# A nanobody against a Listeriaceae HTH crp-type domain-containing protein

The starting design is a nanobody that rests its three CDR loops on the target's C-terminal helices and tail.

Nanobody: QVQLVESGGGVVQPGRSLRLSCAASGFPFEFYVMGWYRQAPGKQRELVASINGDGSSTNYADSVKGRFTISRDNSKNTMYLQMNSLKPEDTAVYYCAKLPLLRPLRPDYWGQGTQVTVSS

Target: MDYLAINKLLIRDKTILQSIINSSDFQDDLLETIVVRKGDRIVQDKIQHIYIIEEGLIAKIFTHNKNIEKNICQAFLSETDVIWSNQFISDSKVSFEPLSTAVLKKIDANIFYNVLATHPFFTDVLLESLNRNEELAQLYAKQFQYELQDRILMLFEQLGTQISQQKFILPKGLDAHYIAAYCGVSRVSVNRVLRELKGINLLEKNNKGSLEFRKHKII

In silico complex, binder last:
Amino acid sequence: MDYLAINKLLIRDKTILQSIINSSDFQDDLLETIVVRKGDRIVQDKIQHIYIIEEGLIAKIFTHNKNIEKNICQAFLSETDVIWSNQFISDSKVSFEPLSTAVLKKIDANIFYNVLATHPFFTDVLLESLNRNEELAQLYAKQFQYELQDRILMLFEQLGTQISQQKFILPKGLDAHYIAAYCGVSRVSVNRVLRELKGINLLEKNNKGSLEFRKHKII
Amino acid sequence: QVQLVESGGGVVQPGRSLRLSCAASGFPFEFYVMGWYRQAPGKQRELVASINGDGSSTNYADSVKGRFTISRDNSKNTMYLQMNSLKPEDTAVYYCAKLPLLRPLRPDYWGQGTQVTVSS
């Protein structure tokens, strides 16, 4: 493992996998660009695929076999995150739902693993993915140490795009349904918190219809 | 579970300085207004200083302006009160407090307090 070479890759690209895919040696025709929309679901079937998120936000959903209102959103995946083959790291009750229109790179899993397995950074890519999954799992588990209002504020900071020192733009499609599924509470409870945040001007809709989150009160 | 733990109190002579610390846990510290309050014997608990989430806005009681400085370090989840030019009138139990985001604008959580005694 060459930490200096890895550090140079991460200066240019956000992840080691991005650096490999963007390299001149990688055959970019192995990756198919697909567009997925709200209402689509990404599930594994007989032909296993790897998906790399280029744009948009995707909820990782553990489905309840009898009641969709009991579905659990365990994580939100964004640009550079990878949906790996379920045969290696997840059970058959996991699905992936775009919150809005998202852009993905798609590749046959067997082809991808065979190409990656001969790469000198193969182990580093796997460790990078495992560390990311651990980070997301810790964020999910640790939220339950806090009251609902705080969990929603922390989620907004996690997912928001900072546009000024105090303001964030929230992702399109992040609504009470997905917040409730992540927080493990009712949509009614989430909507009550959202109304309270709007009432004190920490949450508001901008001129373009996007939600803006303000992190700090002025006193 | 919200916890606020004060430290740094003690007995000092008039004109000296003390620095109080408040370690916070159990909530996203940087989102909340924090305050220092004090209670002298036989008196009501009063606001000494308050500070917003990023430290950009502060308030002070008139009796401490120019002598006390409130600050916070969000990377350590800690609030501070630098108390300079201490007077016997500053003798009190000092409490760290967390203010709610919503009304009422009174603390919803308190520390156990730290004693400050200014005497010759």
């Amino acid at each position: 493992m060459d930490y200096l070479a890895i550090n140079k890759l991460l200066i240019r690209d956000k992840t080691i996998l991005q650096s490999i895919i963007n390299s001149s040696d990688f055959q970019d025709d192995l990756l198919e660009t697909i567009v997925v929309r709200k209402g689509d679901r990404i599930v594994q079937d007989k032909i296993q695929h790897i998906y790399i998120i280029e744009e948009g936000l995707i909820a990782k959903i553990f489905t309840h076999n009898k009641n969709i209102e009991k579905n659990i959103c365990q994580a939100f995946l964004s640009e550079t995150d990878v949906i790996w083959s379920n045969q290696f790291i997840s059970d058959s009750k996991v699905s992936f739902e775009p919150l809005s229109t998202a852009v993905l790179k798609k590749i046959d899993a067997n082809i991808f693993y065979n190409v990656l397995a001969t790469h000198p950074f193969f182990t580093d890519v796997l460790l990078e993915s495992l560390n990311r999954n651990e980070e997301l799992a810790q964020l999910y588990a640790k939220q339950f140490q806090y009251e609902l209002q705080d969990r929603i504020l922390m989620l907004f900071e996690q997912l928001g795009t900072q546009i000024s020192q105090q303001k964030f733009i929230l992702p399109k499609g992040l609504d009470a349904h997905y917040i409730a599924a992540y927080c493990g509470v009712s949509r009614v409870s989430v909507n009550r918190v959202l109304r309270e945040l709007k009432g004190i001007n920490l949450l508001e809709k901008n001129n373009k219809g996007s939600l803006e989150f303000r992190k700090h009160k002025i006193i | 579970q919200v916890q606020l733990v004060e430290s740094g109190g003690g007995v000092v002579q008039p004109g000296r300085s003390l620095r109080l610390s408040c370690a916070a846990s159990g909530f996203p510290f940087e989102f909340y207004v924090m305050g220092w309050y004090r209670q002298a014997p036989g008196k009501q608990r009063e606001l000494v200083a308050s500070i917003n989430g990023d430290g950009s806005s502060t308030n002070y009681a008139d009796s401490v302006k120019g002598r006390f400085t409130i600050s916070r370090d969000n990377s350590k989840n800690t609030m501070y009160l630098q108390m300079n030019s201490l007077k016997p009138e500053d003798t009190a139990v000092y409490y760290c407090a967390k203010l709610p985001l919503l009304r009422p604008l009174r603390p919803d959580y308190w520390g156990q307090g730290t004693q400050v005694t200014v005497s010759s």

Numbering is sequential along each chain, and every residue named above 120 is the target's. All structures and binding effects here are a prediction model's estimates, not measurements.

In CDR1, Pro28 lies against the target's Tyr146, Asp150 and Met154, while Phe31 sits among Leu153, Met154, Glu157, Phe213 and Lys215. In CDR2, Asn52 and Ser57 hydrogen-bond to the tail's backbone at Lys217 and Ile219, respectively. CDR3 contributes Leu101 and Leu102. Each mutant is made from the template, meaning the best design so far, and compared with it.

## CDR3 and the target's helices

Problem: How does Leu102→Phe stack up against the starting design on binding?

Solution: It is predicted to come out ahead, and becomes the template. Leucine touches the target's Glu196 and Ile200. Phenylalanine keeps both and adds Gln149 and Leu197, suggesting that its larger ring fills this partly hydrophobic patch better.

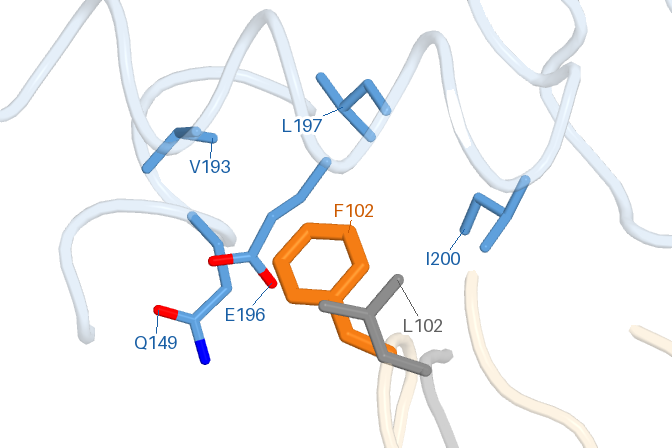
Leu102→Phe, with the old side chain gray, the new one orange, and target residues including Gln149, Leu197 and Ile200 blue. In every panel, a dashed line is a polar contact in that particular model; the description keeps to bonds found in a majority of the models.

Problem: Is there any binding benefit from Tyr32→His/Ile51→Leu?

Solution: Yes, a predicted benefit, and both carry forward. In CDR1, histidine preserves tyrosine's hydrogen bond to the target's Asp150, while CDR2 position 51 still only grazes Ile219. Elsewhere, Phe102 gains Val193, but Phe31 loses Phe213 and Ser56 loses a hydrogen bond to Gln166. These mixed changes single out neither substitution.

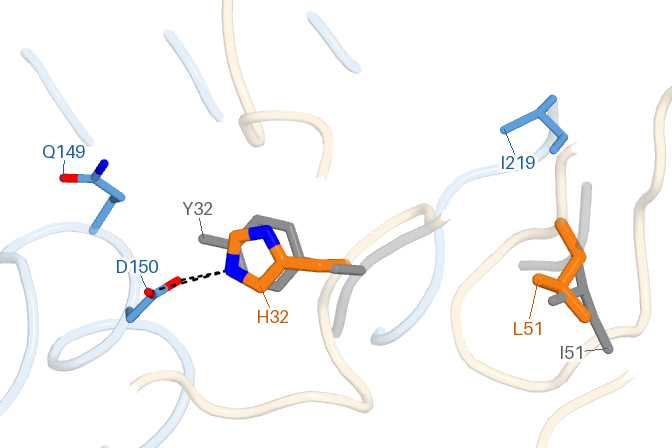
Tyr32→His/Ile51→Leu with target Gln149, Asp150 and Ile219.

Problem: Does Phe102→Tyr reduce binding to the target?

Solution: Yes, predicted binding falls. The ring keeps the target's Gln149, Glu196 and Ile200 but loses Val193 and Leu197. Its added hydroxyl probably fits poorly beside those nonpolar side chains.

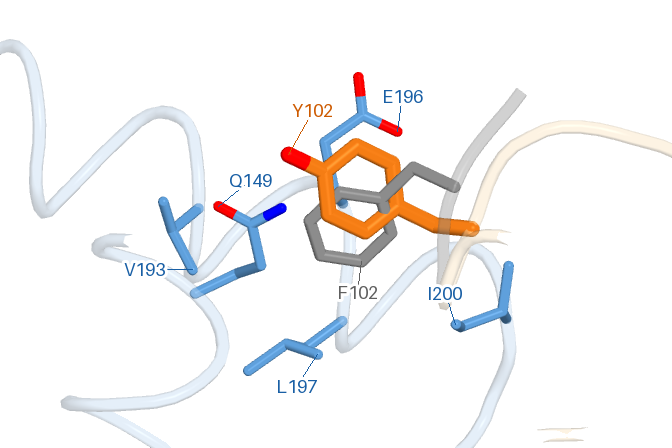
Phe102→Tyr with target Val193, Leu197 and Ile200.

## CDR1 and the target's tail

Problem: Does Val33→Ile help or hurt?

Solution: It hurts modelled binding. Valine rests against the target's Ile219, and the longer isoleucine also reaches Lys217. That added contact does not explain the decline.

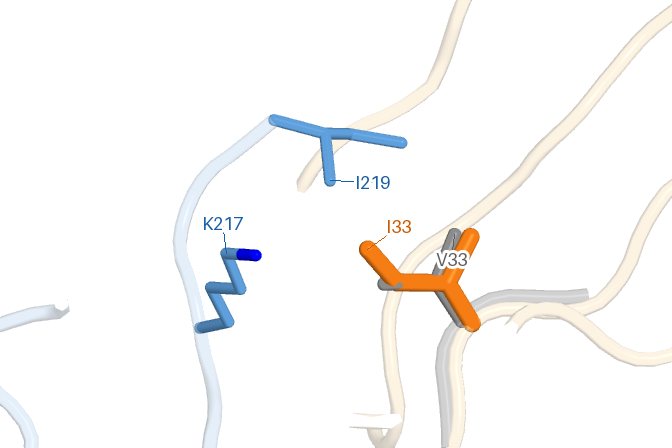
Val33→Ile with target Lys217 and Ile219.

Problem: How does Val33→Ile/Leu51→Ile compare with the template?

Solution: It falls behind in predicted binding. Ile33 again adds the target's Lys217, and either side chain at 51 merely brushes Ile219. Restoring Ile51 does not rescue Ile33.

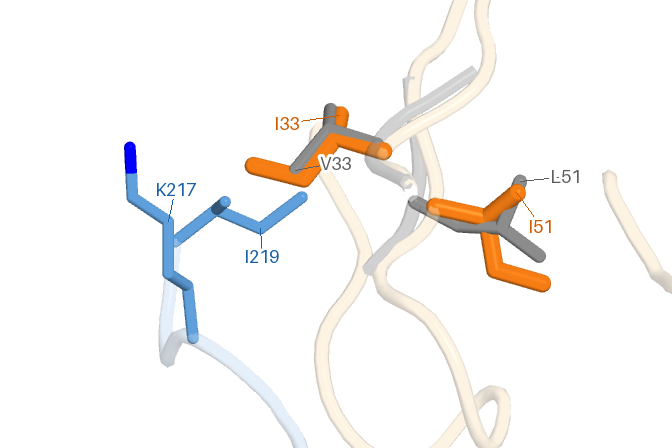
Val33→Ile/Leu51→Ile with target Lys217 and Ile219.

Problem: Does His32→Tyr/Val33→Ile/Leu105→Asn bring any binding benefit?

Solution: Yes, a computed benefit, and all three enter the template. Tyr32 keeps the hydrogen bond to the target's Asp150, Ile33 adds Lys217, and Phe102 loses Val193. CDR3 position 105 hardly meets Lys217 before or after. Since Ile33 was unfavorable alone, its companions presumably matter, though the contacts do not show how.

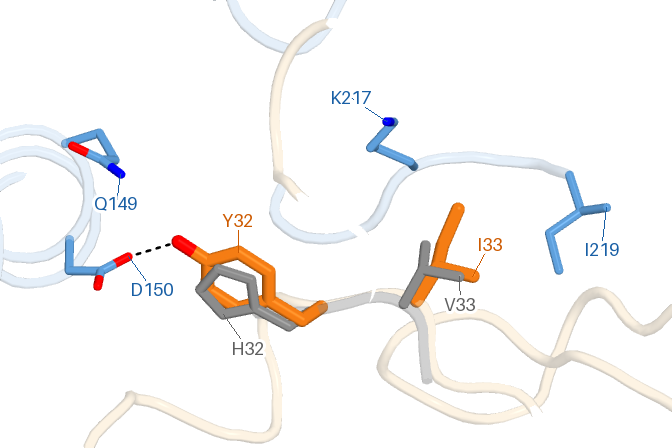
His32→Tyr/Val33→Ile with target Asp150, Lys217 and Ile219.

## CDR1 and CDR2, from helix to tail

Problem: Does Glu30→Trp/Tyr32→His/Asn52→Val reduce binding?

Solution: Yes, predicted binding drops sharply. Trp30 removes a negative charge near the target's Glu157 but loses the backbone hydrogen bond to His216. His32 still bonds to Asp150, with less packing. Valine cannot make asparagine's bond to the Lys217 backbone, and Ser57 lets go of Ile219. A loosened hold on the tail is the likely cause.

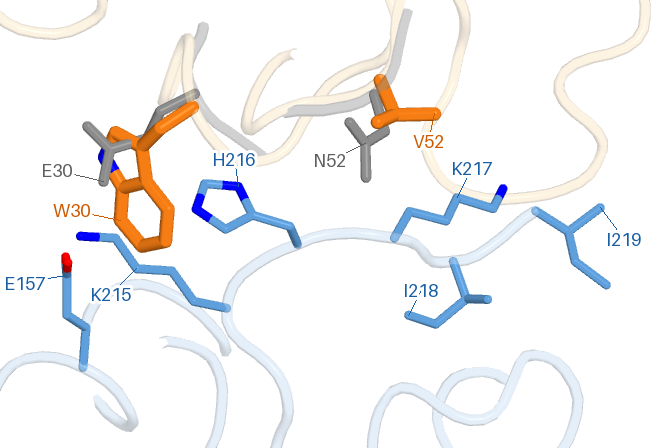
Glu30→Trp/Asn52→Val with target Glu157, His216, Lys217 and Ile219.

Problem: Does Phe31→Ser/Leu51→Tyr/Asn52→Arg help or hurt?

Solution: It hurts badly in the prediction, and the mutant cannot be placed reliably. Serine probably leaves Phe31's hydrophobic site by the target's Leu153 and Met154 unfilled, while arginine may be too long to copy Asn52's bond to Lys217. Their effects cannot be separated from that of the peripheral Tyr51.

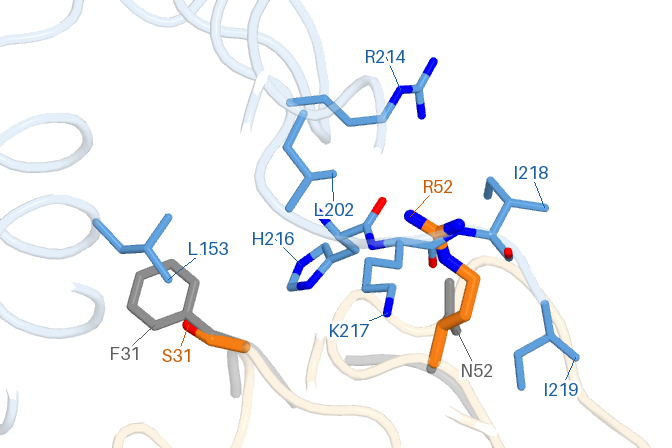
Phe31→Ser/Asn52→Arg laid onto the template's pose, with target Leu153, Lys217 and Ile219.

Problem: Where does Phe31→Tyr/Phe102→Leu stand against the template?

Solution: Behind it, in modelled binding. Tyr31 gains a hydrogen bond to the target's Glu157 but loses Phe213. Leu102 gives up Gln149 and Leu197, and neighboring Leu101 trades Leu153 and Ile200 for Leu202. Leucine already ranks below phenylalanine at 102, so Tyr31's own effect is uncertain.

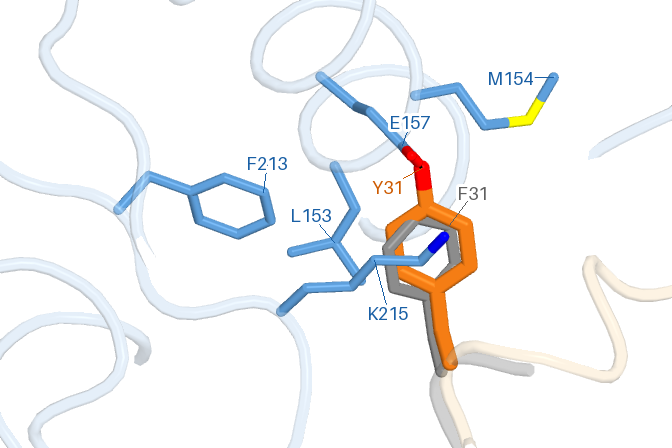
Phe31→Tyr with target Met154, Glu157 and Phe213.

Problem: Is there any binding benefit from Ser50→Val/Ser57→Val?

Solution: None. The pair is a large predicted liability. Position 50 stays at the fringe of the target's Ile219. Val57 still touches Ile219 but lacks a hydroxyl to bond with its backbone, and loses Ile218. Leu101's backbone bond to Lys217 also disappears, suggesting that the disturbance spreads along the tail.

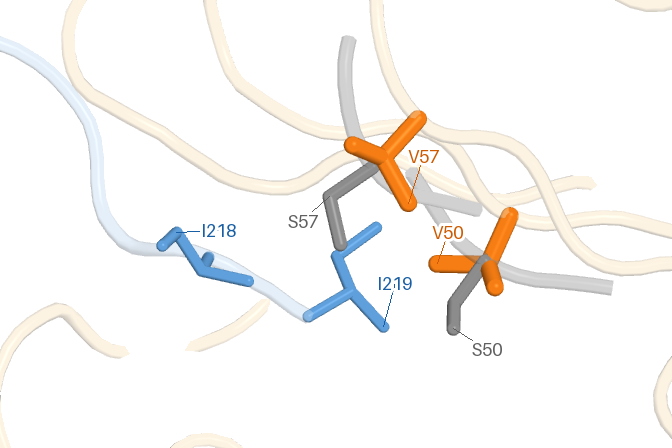
Ser50→Val/Ser57→Val with target Ile218 and Ile219.

## CDR3 and its neighboring loops

Problem: Does Ile33→Ala/Leu51→Ile/Leu101→Trp reduce binding?

Solution: Yes, computed binding falls steeply, leaving no trustworthy pose. In the template, Leu101 lies against the target's Leu153 and Ile200, where tryptophan may be too bulky. Alanine probably forfeits Ile33's packing against Lys217 and Ile219, while position 51 has little contact to lose.

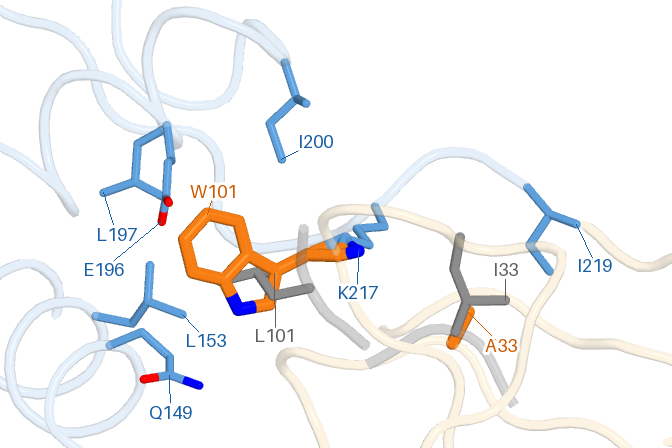
Ile33→Ala/Leu101→Trp with target Leu153, Ile200, Lys217 and Ile219.

Problem: Does Gly53→Ala/Leu101→Tyr/Phe102→Leu help or hurt?

Solution: It hurts predicted binding. In CDR2, Ala53 closes in on the target's His216. Tyr101 loses Ile200 but spreads onto residues including Leu197 and Leu202, and bonds to the Lys215 backbone. However, Leu102 loses Leu197, and the hydrogen bonds from positions 30, 52 and 101 to His216 and Lys217 vanish. Broader packing apparently does not repay those losses.

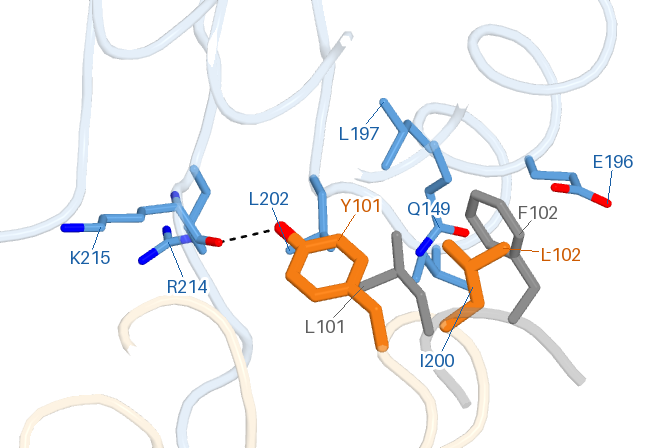
Leu101→Tyr/Phe102→Leu with target Leu197, Ile200, Leu202 and Lys215.

Problem: How does Ser50→Ile/Ser57→Ile/Phe102→Lys stack up against the template?

Solution: It is predicted to fall far behind, and its placement is uncertain. Lysine would bring a charge to where phenylalanine covers the target's Leu197 and Ile200. Ile57 cannot supply serine's hydrogen bond to Ile219, and Ile50 adds bulk nearby. Any of these could contribute.

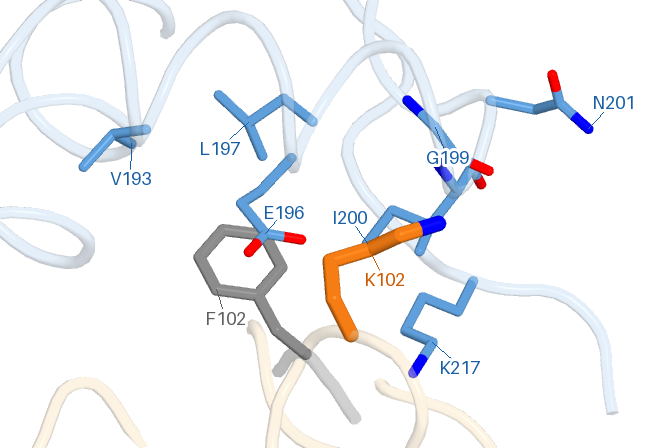
Phe102→Lys laid onto the template's pose, with target Glu196, Leu197 and Ile200.

## The Glu157 helix and the wider interface

Problem: Does Glu30→Arg offer any binding benefit?

Solution: No benefit and no harm are predicted, so Glu30 stays. Arginine replaces a like-charge pairing with a salt bridge to the target's Glu157, keeps the backbone bond to His216, and loses packing against Lys215. Solvent may screen this charge pair enough that it matters little.

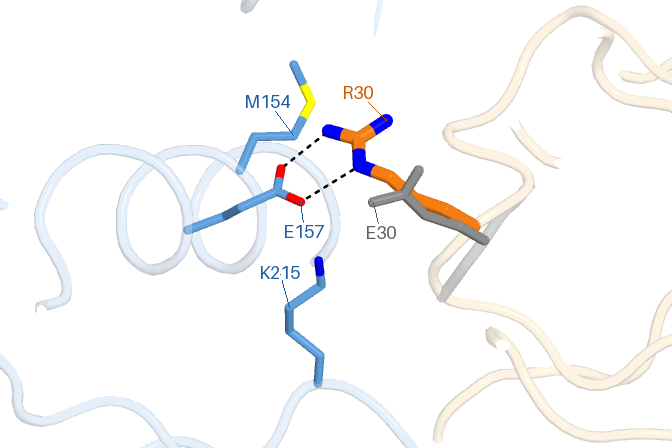
Glu30→Arg with target Met154, Glu157 and Lys215.

Problem: Does Phe31→Val/Asn52→Ala/Leu101→Tyr weaken binding?

Solution: Yes, greatly in the prediction, and the new contacts cannot be read with confidence. Valine probably underfills Phe31's site by the target's Leu153 and Phe213, alanine lacks the amide that bonds to Lys217, and tyrosine enlarges position 101. No single cause is isolated.

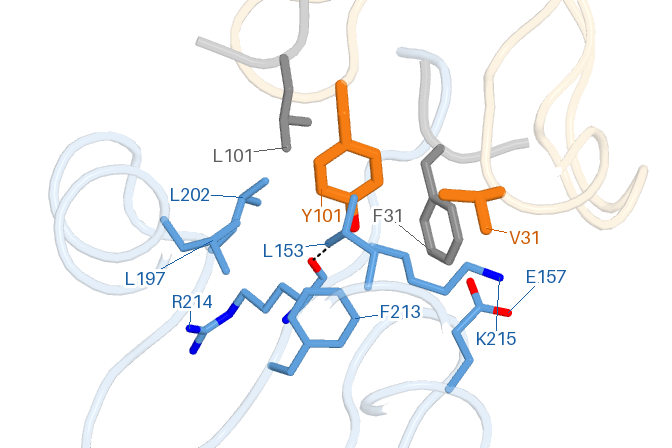
Phe31→Val/Leu101→Tyr with target Leu153, Leu202, Phe213 and Lys215.

Problem: Does Pro28→Ser/Phe102→Ile help or hurt?

Solution: It severely hurts expected binding, and no dependable pose emerges. Serine removes the rigid ring lying against the target's Tyr146, Asp150 and Met154. Isoleucine remains hydrophobic but may not match phenylalanine's reach to Gln149 and Leu197.

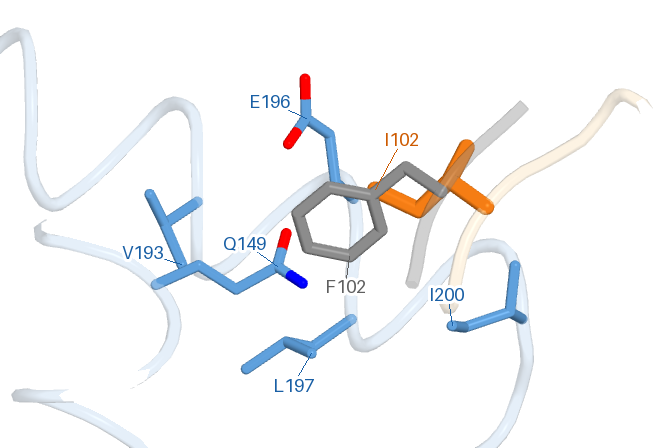
Phe102→Ile with target Gln149, Leu197 and Ile200.

Problem: How does Ser57→Lys compare with the template?

Solution: It trails in predicted binding. Serine nestles against the target's Ile218 and Ile219 and bonds to the latter's backbone, whereas lysine only skims Ile219. This spot seems to suit a short hydrogen-bonding side chain.

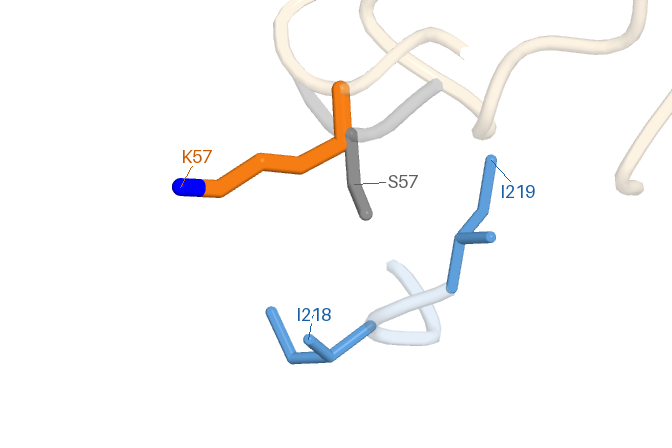
Ser57→Lys with target Ile218 and Ile219.

## The whole interface

The best design in the series carries Val33→Ile/Ile51→Leu/Leu102→Phe/Leu105→Asn. Its predicted binding is far better than the start's, and its interface is modelled with moderate confidence.

Final sequence: QVQLVESGGGVVQPGRSLRLSCAASGFPFEFYIMGWYRQAPGKQRELVASLNGDGSSTNYADSVKGRFTISRDNSKNTMYLQMNSLKPEDTAVYYCAKLPLFRPNRPDYWGQGTQVTVSS

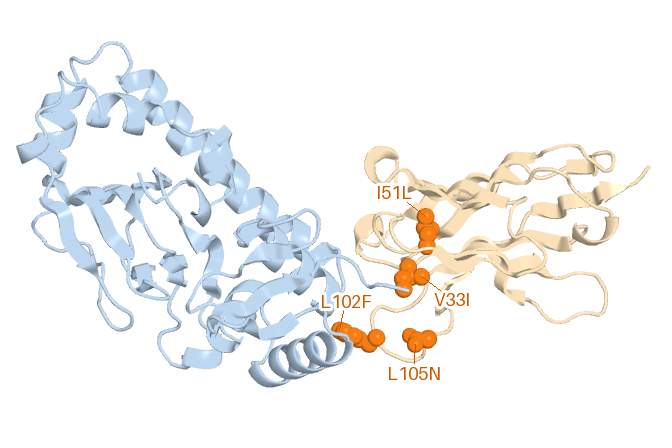
The final complex, with the target pale blue, the binder pale orange and side chains differing from the start as orange spheres.

The predictions favor a binder that packs nonpolar side chains against the target's helices and hydrogen-bonds to the backbone of its tail. The clearest preferences are phenylalanine at binder position 102, which outranks leucine and tyrosine, and small, polar serine at 57, which outranks lysine.

Rigid Pro28, aromatic Phe31, the amide of Asn52 and medium-sized, nonpolar Leu101 also appear worth keeping, though they are replaced only in combinations. Position 32 can bond to the target's Asp150 as tyrosine or histidine, and position 30 accepts glutamate or arginine. Ile33 is favored only alongside Tyr32 and Asn105.

The predictions argue against shrinking 31, enlarging 101, making 102 polar, or removing the hydrogen bonds at 52 and 57. An extra contact or salt bridge is not by itself enough to improve predicted binding.